Side-chain replacements in an antibody Fv modelled against ribosomal protein uL24

The site on large ribosomal subunit protein uL24 from Chlamydiota posed a problem of mixed chemistry. A few hydrophobic side chains lay among lysines, glutamates, amides and exposed backbone, so a binder had to cover nonpolar surface while compensating polar groups for the water they lost.

Target sequence: MKLNRSRKLRQGDKVVVIAGNSKGQTGTILRIAEDRVVVQGVNLRKKHVRPTQENPKGGILEIEKSIHLSNVMACDEEGNAVKLKHKVDSKGEKQLVFTQNGKETVFRSVKKQSAS

Starting Fv: VH: EVKLHQSGAELVNPGASVKISCKAPGYNIEYQYLEWVKQRPGHGLEWIGEIFPYRDTINYNEKFKDKATFTADTSSNTAYMQLSSLTSDDSAVYYCAKLFRMYWGQGTTVTVSS VL: DIELTQSPSSMYASLGERVTITCKASQDIYSRANWFQQKPGKSPKTLIYHAKNLADGVPSRFSGSGSGQDYSLIISSLEFEDMGIYYCLQASKAPFTFGGGTKLELK

Structure prediction before any mutation:
Amino acid sequence: MKLNRSRKLRQGDKVVVIAGNSKGQTGTILRIAEDRVVVQGVNLRKKHVRPTQENPKGGILEIEKSIHLSNVMACDEEGNAVKLKHKVDSKGEKQLVFTQNGKETVFRSVKKQSAS
Amino acid sequence: EVKLHQSGAELVNPGASVKISCKAPGYNIEYQYLEWVKQRPGHGLEWIGEIFPYRDTINYNEKFKDKATFTADTSSNTAYMQLSSLTSDDSAVYYCAKLFRMYWGQGTTVTVSS
Amino acid sequence: DIELTQSPSSMYASLGERVTITCKASQDIYSRANWFQQKPGKSPKTLIYHAKNLADGVPSRFSGSGSGQDYSLIISSLEFEDMGIYYCLQASKAPFTFGGGTKLELK
């Protein structure tokens, strides 16, 4: 298993593509390994999928291929690229934040959450 | 909704230059691609180019590379396009637009007098 | 350069009618097609981005479809305020290019 080389980004983060053939597209990170990232709905490629017992139709599917990690940035809810910084809140917990026109917004906590 | 605000209309002499500003009060232009577009009656719409300040990326349409110069001032959150050596062919409405979702400025009319 | 051929160049339609405007690219543009509306003397207003996504504040009667080289803008039931000129745009390969426009007028 390859380690995530990003200092800030992880699975579940919303990002925008800032370079390459997928420039301008947004999506949620599905996985990060080494210096590559797979983003939901981004860099779709057709793949011939053979029929199996679980998927007897098979056929041609569109599957997200990885892109270089340097080609993405975190984005706000509107898909605008933002620069993340670490910050410690009043309870001593690390947050990722970004600033737009002097207003600071929390992107997320650095601490991983247990998903339900 | 994000709005792009452009500088006002310009009436200029042939051979002069003009500098059009584009402000984006809802976000930081350093991390955005900003597009510039020319619209003339009878000539449709033409992409002039784009600027992405974070990576110092400027891409000009080859047709405009000797006409337009893009700059950005991240401290004032303002992008600029300068048009040089103006002729009557440069009389048009010029737009700035944001790459994703293509939000448009209100346009800047440039009129080159005779 | 990627050429966008927009059809029709103009049309008349009645209120409530379904309207389809097409945009054909000279090569694959990978769904990097945008549609916008422009009324006389006004700036453009984006309707659809990345072929199928409805822009914020745009009525749901607008939709986009297509892939590869062939894209469509659909108005499911024409309203009076939908009169104007519609353009497609490709943002797949520089220089980005525009269709010639479709003038939509009330019958």
């Amino acid at each position: 298993m390859k380690l995530n080389r990003s200092r800030k980004l992880r699975q579940g983060d919303k990002v925008v593509v800032i370079a390459g053939n997928s420039k301008g597209q947004t999506g949620t990170i599905l996985r990060i390994a080494e210096d590559r990232v797979v983003v939901q709905g981004v860099n779709l490629r057709k793949k011939h999928v053979r029929p199996t017992q679980e998927n007897p139709k098979g056929g041609i599917l569109e599957i997200e291929k990885s892109i270089h990690l340097s080609n993405v940035m975190a984005c706000d809810e509107e898909g605008n690229a933002v620069k993340l910084k670490h910050k410690v809140d009043s309870k001593g917990e690390k947050q990722l934040v970004f600033t737009q026109n002097g207003k600071e917004t929390v992107f997320r906590s650095v601490k991983k959450q247990s998903a339900s | 909704e994000v709005k792009l605000h452009q500088s006002g209309a310009e009436l200029v002499n042939p051979g002069a230059s003009v500098k059009i500003s584009c402000k984006a009060p809802g976000y930081n232009i350093e991390y955005q691609y900003l597009e510039w577009v020319k619209q003339r009656p009878g000539h449709g719409l033409e992409w002039i180019g784009e600027i992405f300040p974070y990576r110092d990326t400027i891409n000009y349409n080859e047709k405009f590379k000797d006409k337009a110069t893009f700059t950005a001032d991240t401290s004032s959150n303002t992008a600029y396009m300068q048009l040089s050596s103006l002729t009557s062919d440069d009389s048009a409405v010029y737009y700035c637009a944001k790459l994703f979702r293509m939000y448009w400025g209100q346009g800047t009319t440039v009129t080159v007098s005779s | 350069d990627i050429e966008l051929t927009q059809s029709p160049s103009s049309m008349y339609a009645s209120l409530g009618e379904r309207v389809t405007i097409t945009c054909k690219a000279s090569q694959d543009i990978y769904s990097r097609a945008n549609w916008f509306q422009q009324k006389p003397g006004k700036s453009p207003k984006t309707l659809i981005y990345h072929a199928k996504n409805l822009a914020d504040g745009v009525p749901s009667r607008f939709s986009g479809s297509g892939s590869g080289q062939d894209y469509s803008l659909i108005i499911s039931s024409l309203e009076f305020e939908d009169m104007g000129i519609y353009y497609c745009l490709q943002a797949s390969k520089a220089p980005f290019t525009f269709g010639g426009g479709t003038k939509l007028e009330l019958k």

All structures and effects on binding were computed rather than measured, and may be mistaken. HC and LC denote the binder's heavy and light chains, each numbered sequentially rather than by an antibody scheme. Residues without either prefix belong to the target. Each mutant was made from, and compared with, the current lead, initially the starting Fv.

(1) HC Y54F, in CDR-H2, scored below the starting Fv. The phenylalanine ring still rested against Met73, but it lacked the hydroxyl that had hydrogen-bonded to Lys83. Since the side chains differ only by that group, the bond probably contributed usefully.

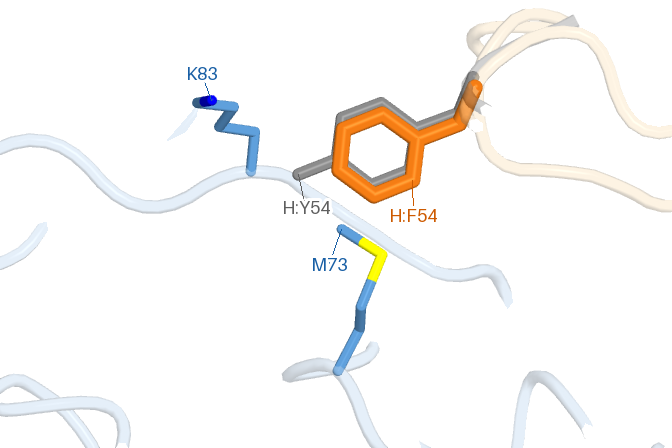
HC Y54F beside Met73 and Lys83, with the old side chain in gray, the new one in orange and target residues in blue. These views use one predicted model apiece and draw its polar contacts as dashes; the discussion ignores those that don't recur across predictions.

(2) LC R32N, in CDR-L1, was predicted to be helpful, and this mutant became the current lead. The arginine had lain against Lys23 and hydrogen-bonded to the backbone of Asn21 and Lys23. Asparagine kept the Asn21 bond and exchanged the Lys23 contacts for a bond to Gln25, which also gained one from the backbone of LC Tyr30. A short, neutral amide may have suited this polar patch better than a positive charge next to a lysine.

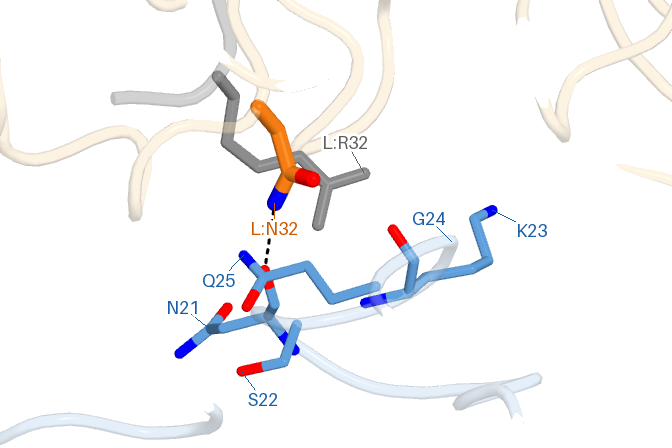
LC R32N and the target segment from Asn21 to Gln25.

(3) HC Y31K + Y33K, in CDR-H1, scored far below the current lead. HC Tyr31 had covered Met73, Ala81 and Lys83, while HC Tyr33 had contacted Ile18 and Lys23 and bonded to the Ile18 backbone. The mutant could not be placed reliably on the target. Losing two rings and adding positive charges near two lysines were plausible causes, but the replacements could not be judged separately.

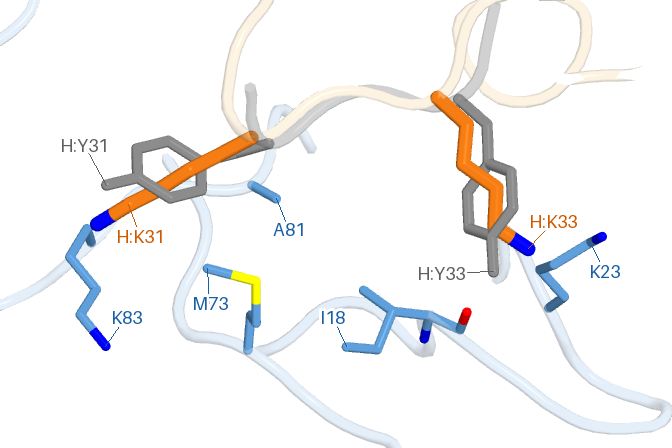
HC Y31K + Y33K overlaid on the earlier pose, with Ile18, Lys23, Met73, Ala81 and Lys83.

(4) HC E50I, in CDR-H2, was predicted to be very harmful. The glutamate had formed a salt bridge with Lys23, which isoleucine cannot do, and no dependable binding geometry emerged. Because this replacement stood alone, the result suggested that the charge pair anchored the interface.

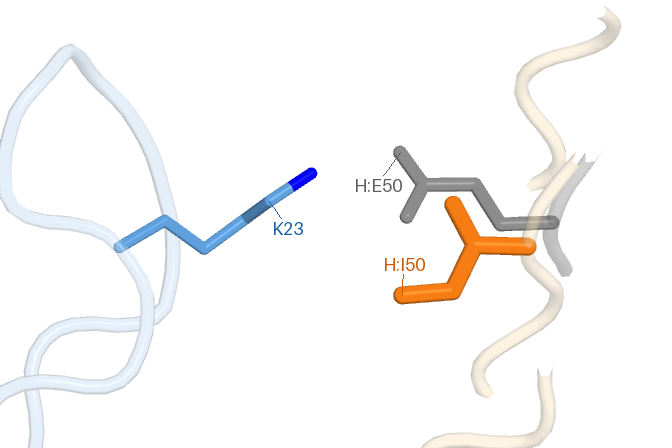
HC E50I overlaid on the earlier pose, beside Lys23.

(5) HC N28T + Q32N, in CDR-H1, scored above the current lead, and both replacements were carried forward. HC Thr28 only grazed Thr99 and Gln100, whereas its predecessor had made no lasting contact. HC Asn32 preserved the glutamine's hydrogen bond to the Ala81 backbone and also settled against Asn80 and Ala81. Elsewhere, HC Lys98 gained packing with Asn80, and HC Phe100 with Thr26. The shorter amide may have allowed a closer fit, although neither replacement was tested alone.

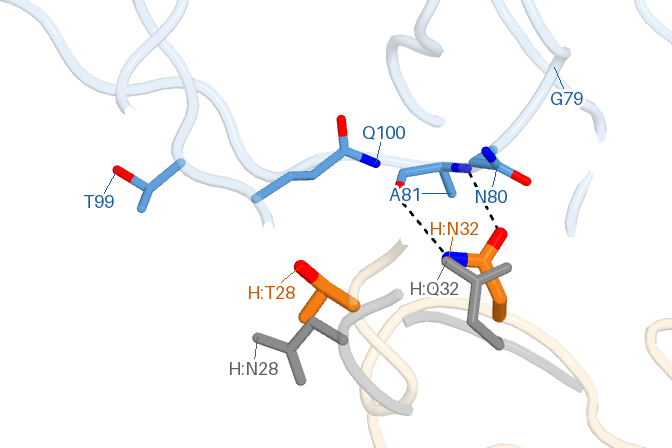
HC N28T + Q32N with Gly79, Asn80, Ala81, Thr99 and Gln100.

(6) The CDR-H1 pair HC Y27N + Y31P was predicted to be strongly harmful. It removed one ring from Asn80 and another from the Met73, Ala81 and Lys83 patch, leaving the mutant's placement uncertain. Proline also restricts the backbone and might have distorted the loop, an effect that could not be distinguished from the lost packing.

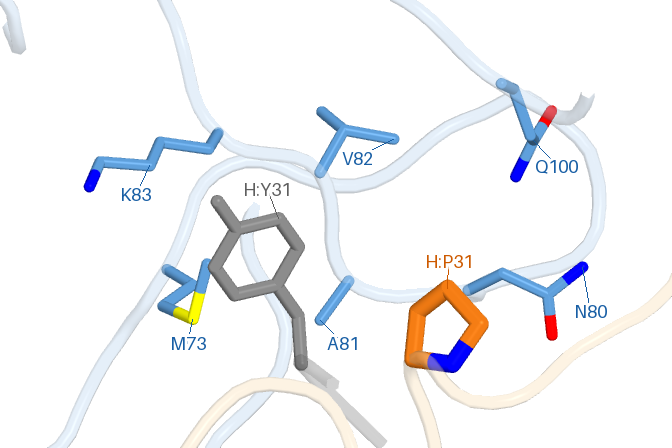
HC Y31P near Met73, Asn80 to Lys83, and Gln100.

(7) With HC Y31R + N32D, the Fv scored far below the current lead. The original residues had together covered Met73, Asn80, Ala81 and Lys83, and no trustworthy complex was obtained without them. Arginine may have been repelled by Lys83, and aspartate lacks the amide hydrogens with which asparagine can bond to a backbone carbonyl. Either or both could have been responsible.

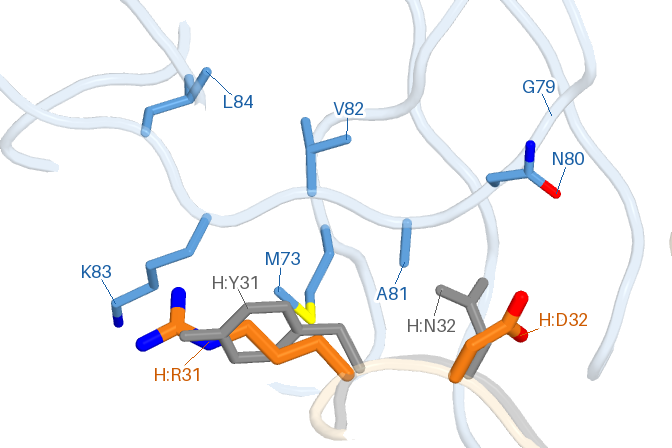
HC Y31R + N32D overlaid on the earlier pose, with Met73 and Gly79 to Leu84.

(8) HC Y33W + F100T, in CDR-H1 and CDR-H3, was predicted to be helpful and became the current lead. Tryptophan retained the tyrosine's bond to the Ile18 backbone and its packing against Ile18 and Lys23. HC Phe100 had lain across Gly24, Thr26 and Gly79; threonine kept the Gly79 contact and hydrogen-bonded to the Gly24 backbone. Glycine leaves its backbone accessible, which may have suited a small hydroxyl side chain. In addition, HC Tyr54 gained packing with Lys83, HC Leu99 reached Gly24, and HC Arg101 bonded to the Glu77 backbone. The benefit could be assigned only to the pair.

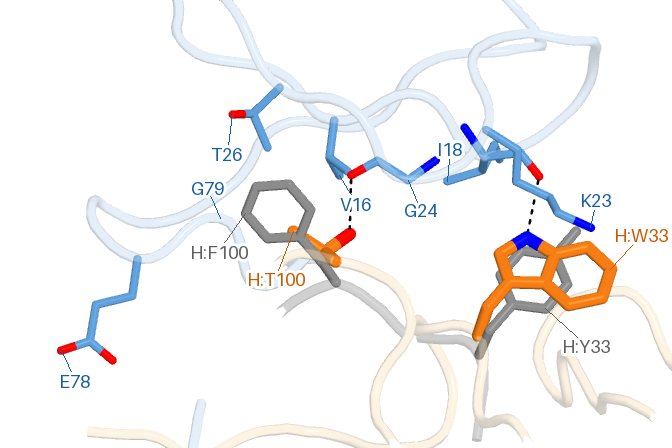
HC Y33W + F100T with Ile18, Lys23, Gly24, Thr26 and Gly79.

(9) HC W33D + LC N32Q scored below the current lead. Aspartate formed a salt bridge with Lys23 but gave up the ring's packing and the Ile18 backbone bond. The longer LC Gln32 still bonded to the Asn21 backbone, though no longer to Gln25. CDR-H3 gained contacts with Gly24 and Gly79, while HC Tyr54 lost Lys83 and HC Tyr31 lost a contact with Val82. The gains, including the new charge pair, apparently did not offset the losses.

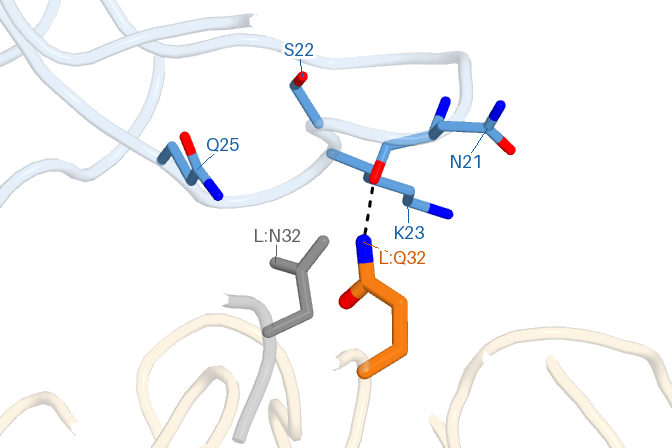
LC N32Q beside Asn21, Ser22, Lys23 and Gln25.

(10) The single replacement HC Y31I was predicted to be harmful. Isoleucine touched the same residues as tyrosine, namely Met73, Ala81, Val82 and Lys83. However, Lys83 now paired with HC Glu30, and HC Tyr54 lost its hold on both Met73 and Lys83. The HC Tyr31 ring may therefore have helped to arrange this patch for the other tyrosine.

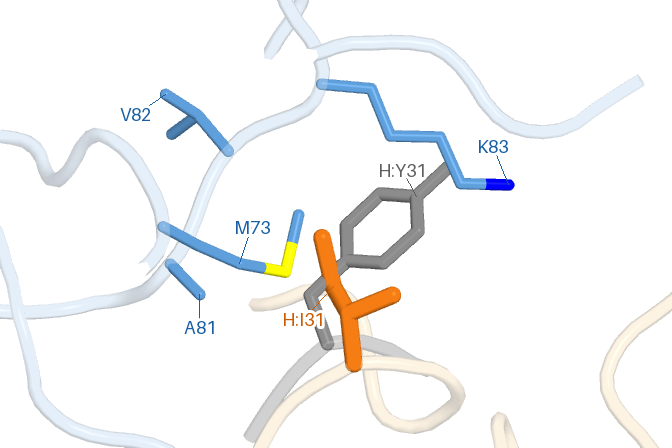
HC Y31I against Met73, Ala81, Val82 and Lys83.

(11) HC Y54E + LC S92G scored below the current lead. Although glutamate could in principle have paired with Lys83, it made no persistent target contact, so the tyrosine's packing and hydrogen bond went unreplaced. In CDR-L3, glycine brushed Asn21 much as serine had. Despite some new packing elsewhere, the bonds from LC Tyr30 to Gln25 and from LC Asn32 to Asn21 also disappeared, leaving the cause unresolved between the chains.

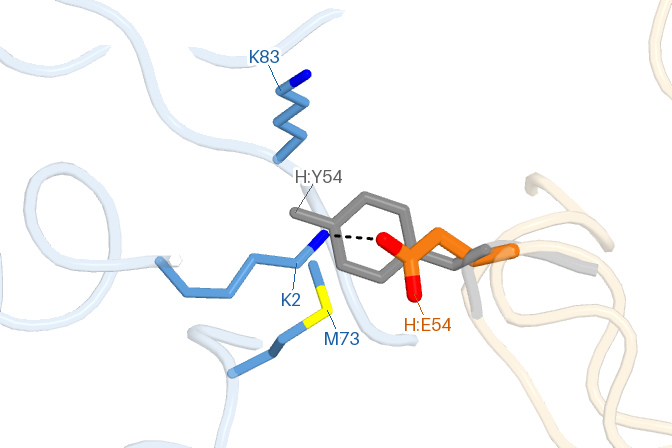
HC Y54E with Lys2, Met73 and Lys83.

(12) HC N59E + LC F96Y, in CDR-H2 and CDR-L3, was predicted to be harmless but offered no clear gain and was not kept. Both original residues had only skimmed Lys23. The new tyrosine hydrogen-bonded to it, whereas the glutamate found no steady partner. Loss of the bonds from LC Tyr30 to Gln25 and from LC Asn32 to Asn21 may have cancelled any benefit.

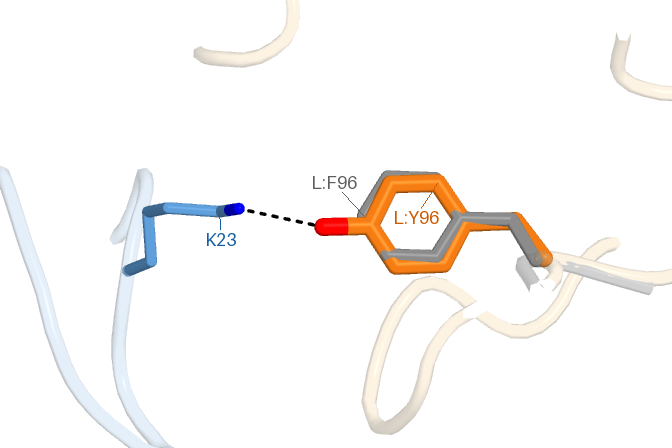
LC F96Y beside Lys23.

(13) The mutant HC Y54L + L99N scored below the current lead. HC Leu54 scarcely reached Met73 and no longer engaged Lys83. In CDR-H3, HC Asn99 made only glancing contact with Lys23 and Gly24, where leucine had packed. HC Trp33 also lost its packing with Ile18, HC Thr100 its bond to Gly24, and LC His50 its bond to Gln25, suggesting that the pair loosened the wider interface.

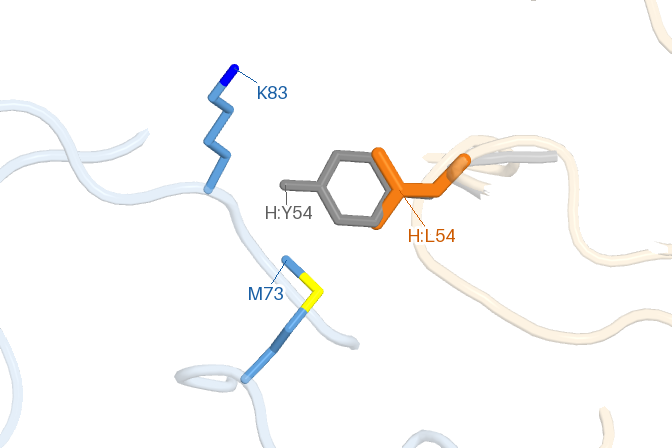
HC Y54L near Met73 and Lys83.

(14) HC N32A was predicted to be harmful. Alanine kept neither the bond to the Ala81 backbone nor the packing against Asn80 and Ala81. Packing of HC Tyr31 with Val82 and of HC Lys98 with Asn80 was lost as well. This single replacement suggested that the amide both engaged the target and supported neighbouring contacts.

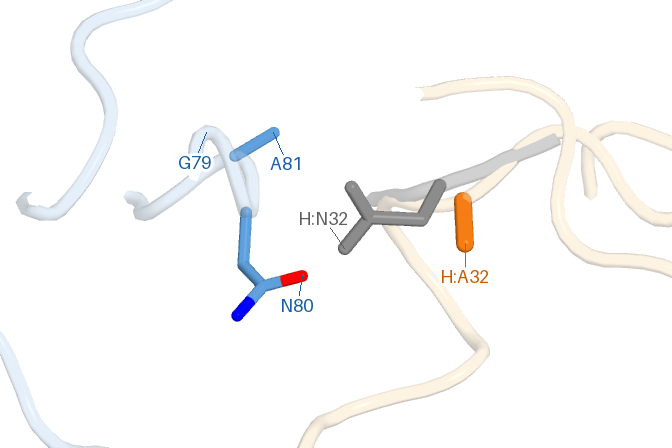
HC N32A beside Gly79, Asn80 and Ala81.

(15) LC Y30R, in CDR-L1, scored about level with the current lead and was not adopted. Tyrosine had rested on Asn21 and bonded through its backbone to Gln25. Arginine instead hydrogen-bonded to Asn43, close to the like charge of Arg45. The LC Asn32 bond to Asn21 and some HC packing with Val82 and Lys83 were also lost, so the contacts did not readily explain the neutral outcome.

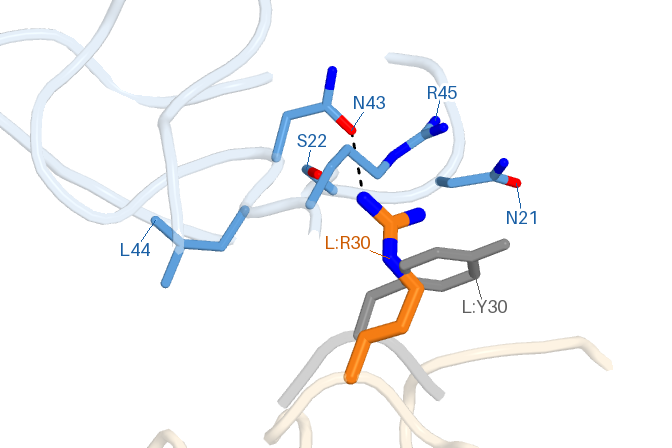
LC Y30R with Asn21, Ser22, Asn43, Leu44 and Arg45.

The best design overall was mutant 8, which carried HC N28T + Q32N + Y33W + F100T and LC R32N. It scored far above the starting Fv, and its interface was predicted with confidence.

Final Fv: VH: EVKLHQSGAELVNPGASVKISCKAPGYTIEYNWLEWVKQRPGHGLEWIGEIFPYRDTINYNEKFKDKATFTADTSSNTAYMQLSSLTSDDSAVYYCAKLTRMYWGQGTTVTVSS VL: DIELTQSPSSMYASLGERVTITCKASQDIYSNANWFQQKPGKSPKTLIYHAKNLADGVPSRFSGSGSGQDYSLIISSLEFEDMGIYYCLQASKAPFTFGGGTKLELK

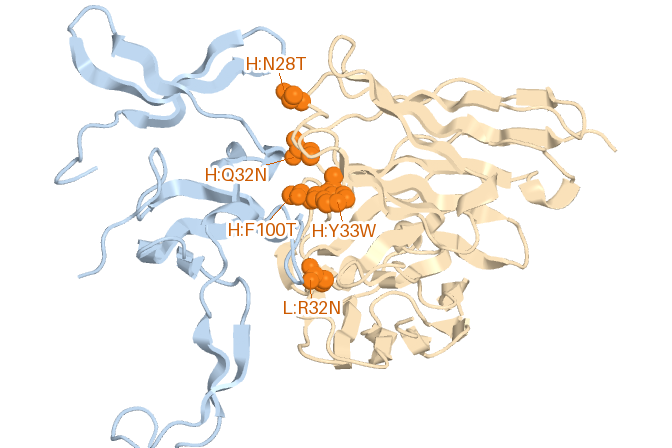
The final complex, with the target in pale blue, the binder in pale orange and side chains that differ from the start as orange spheres.

Taken together, the predictions favored aromatic rings over the target's hydrophobic residues and lysines: tyrosine at HC 31 and HC 54 around Met73 and Lys83, with the HC 54 hydroxyl intact, and tryptophan or tyrosine at HC 33 against Ile18 and Lys23. They also favored glutamate at HC 50 as the charge partner of Lys23. Along exposed backbone, the best design used short hydrogen-bonding side chains, with asparagine at HC 32 for Ala81, asparagine at LC 32 for Asn21 and nearby Gln25, and threonine at HC 100 for Gly24. Support for that threonine, for the HC 33 ring and for retaining HC Tyr27 and HC Leu99 came only from paired replacements. The predictions disfavored exchanging the rings at HC 31, 33 and 54 for charged or aliphatic side chains, removing the HC 50 charge or truncating the HC 32 amide. New salt bridges did not make up for lost ring contacts in the mutants that formed them.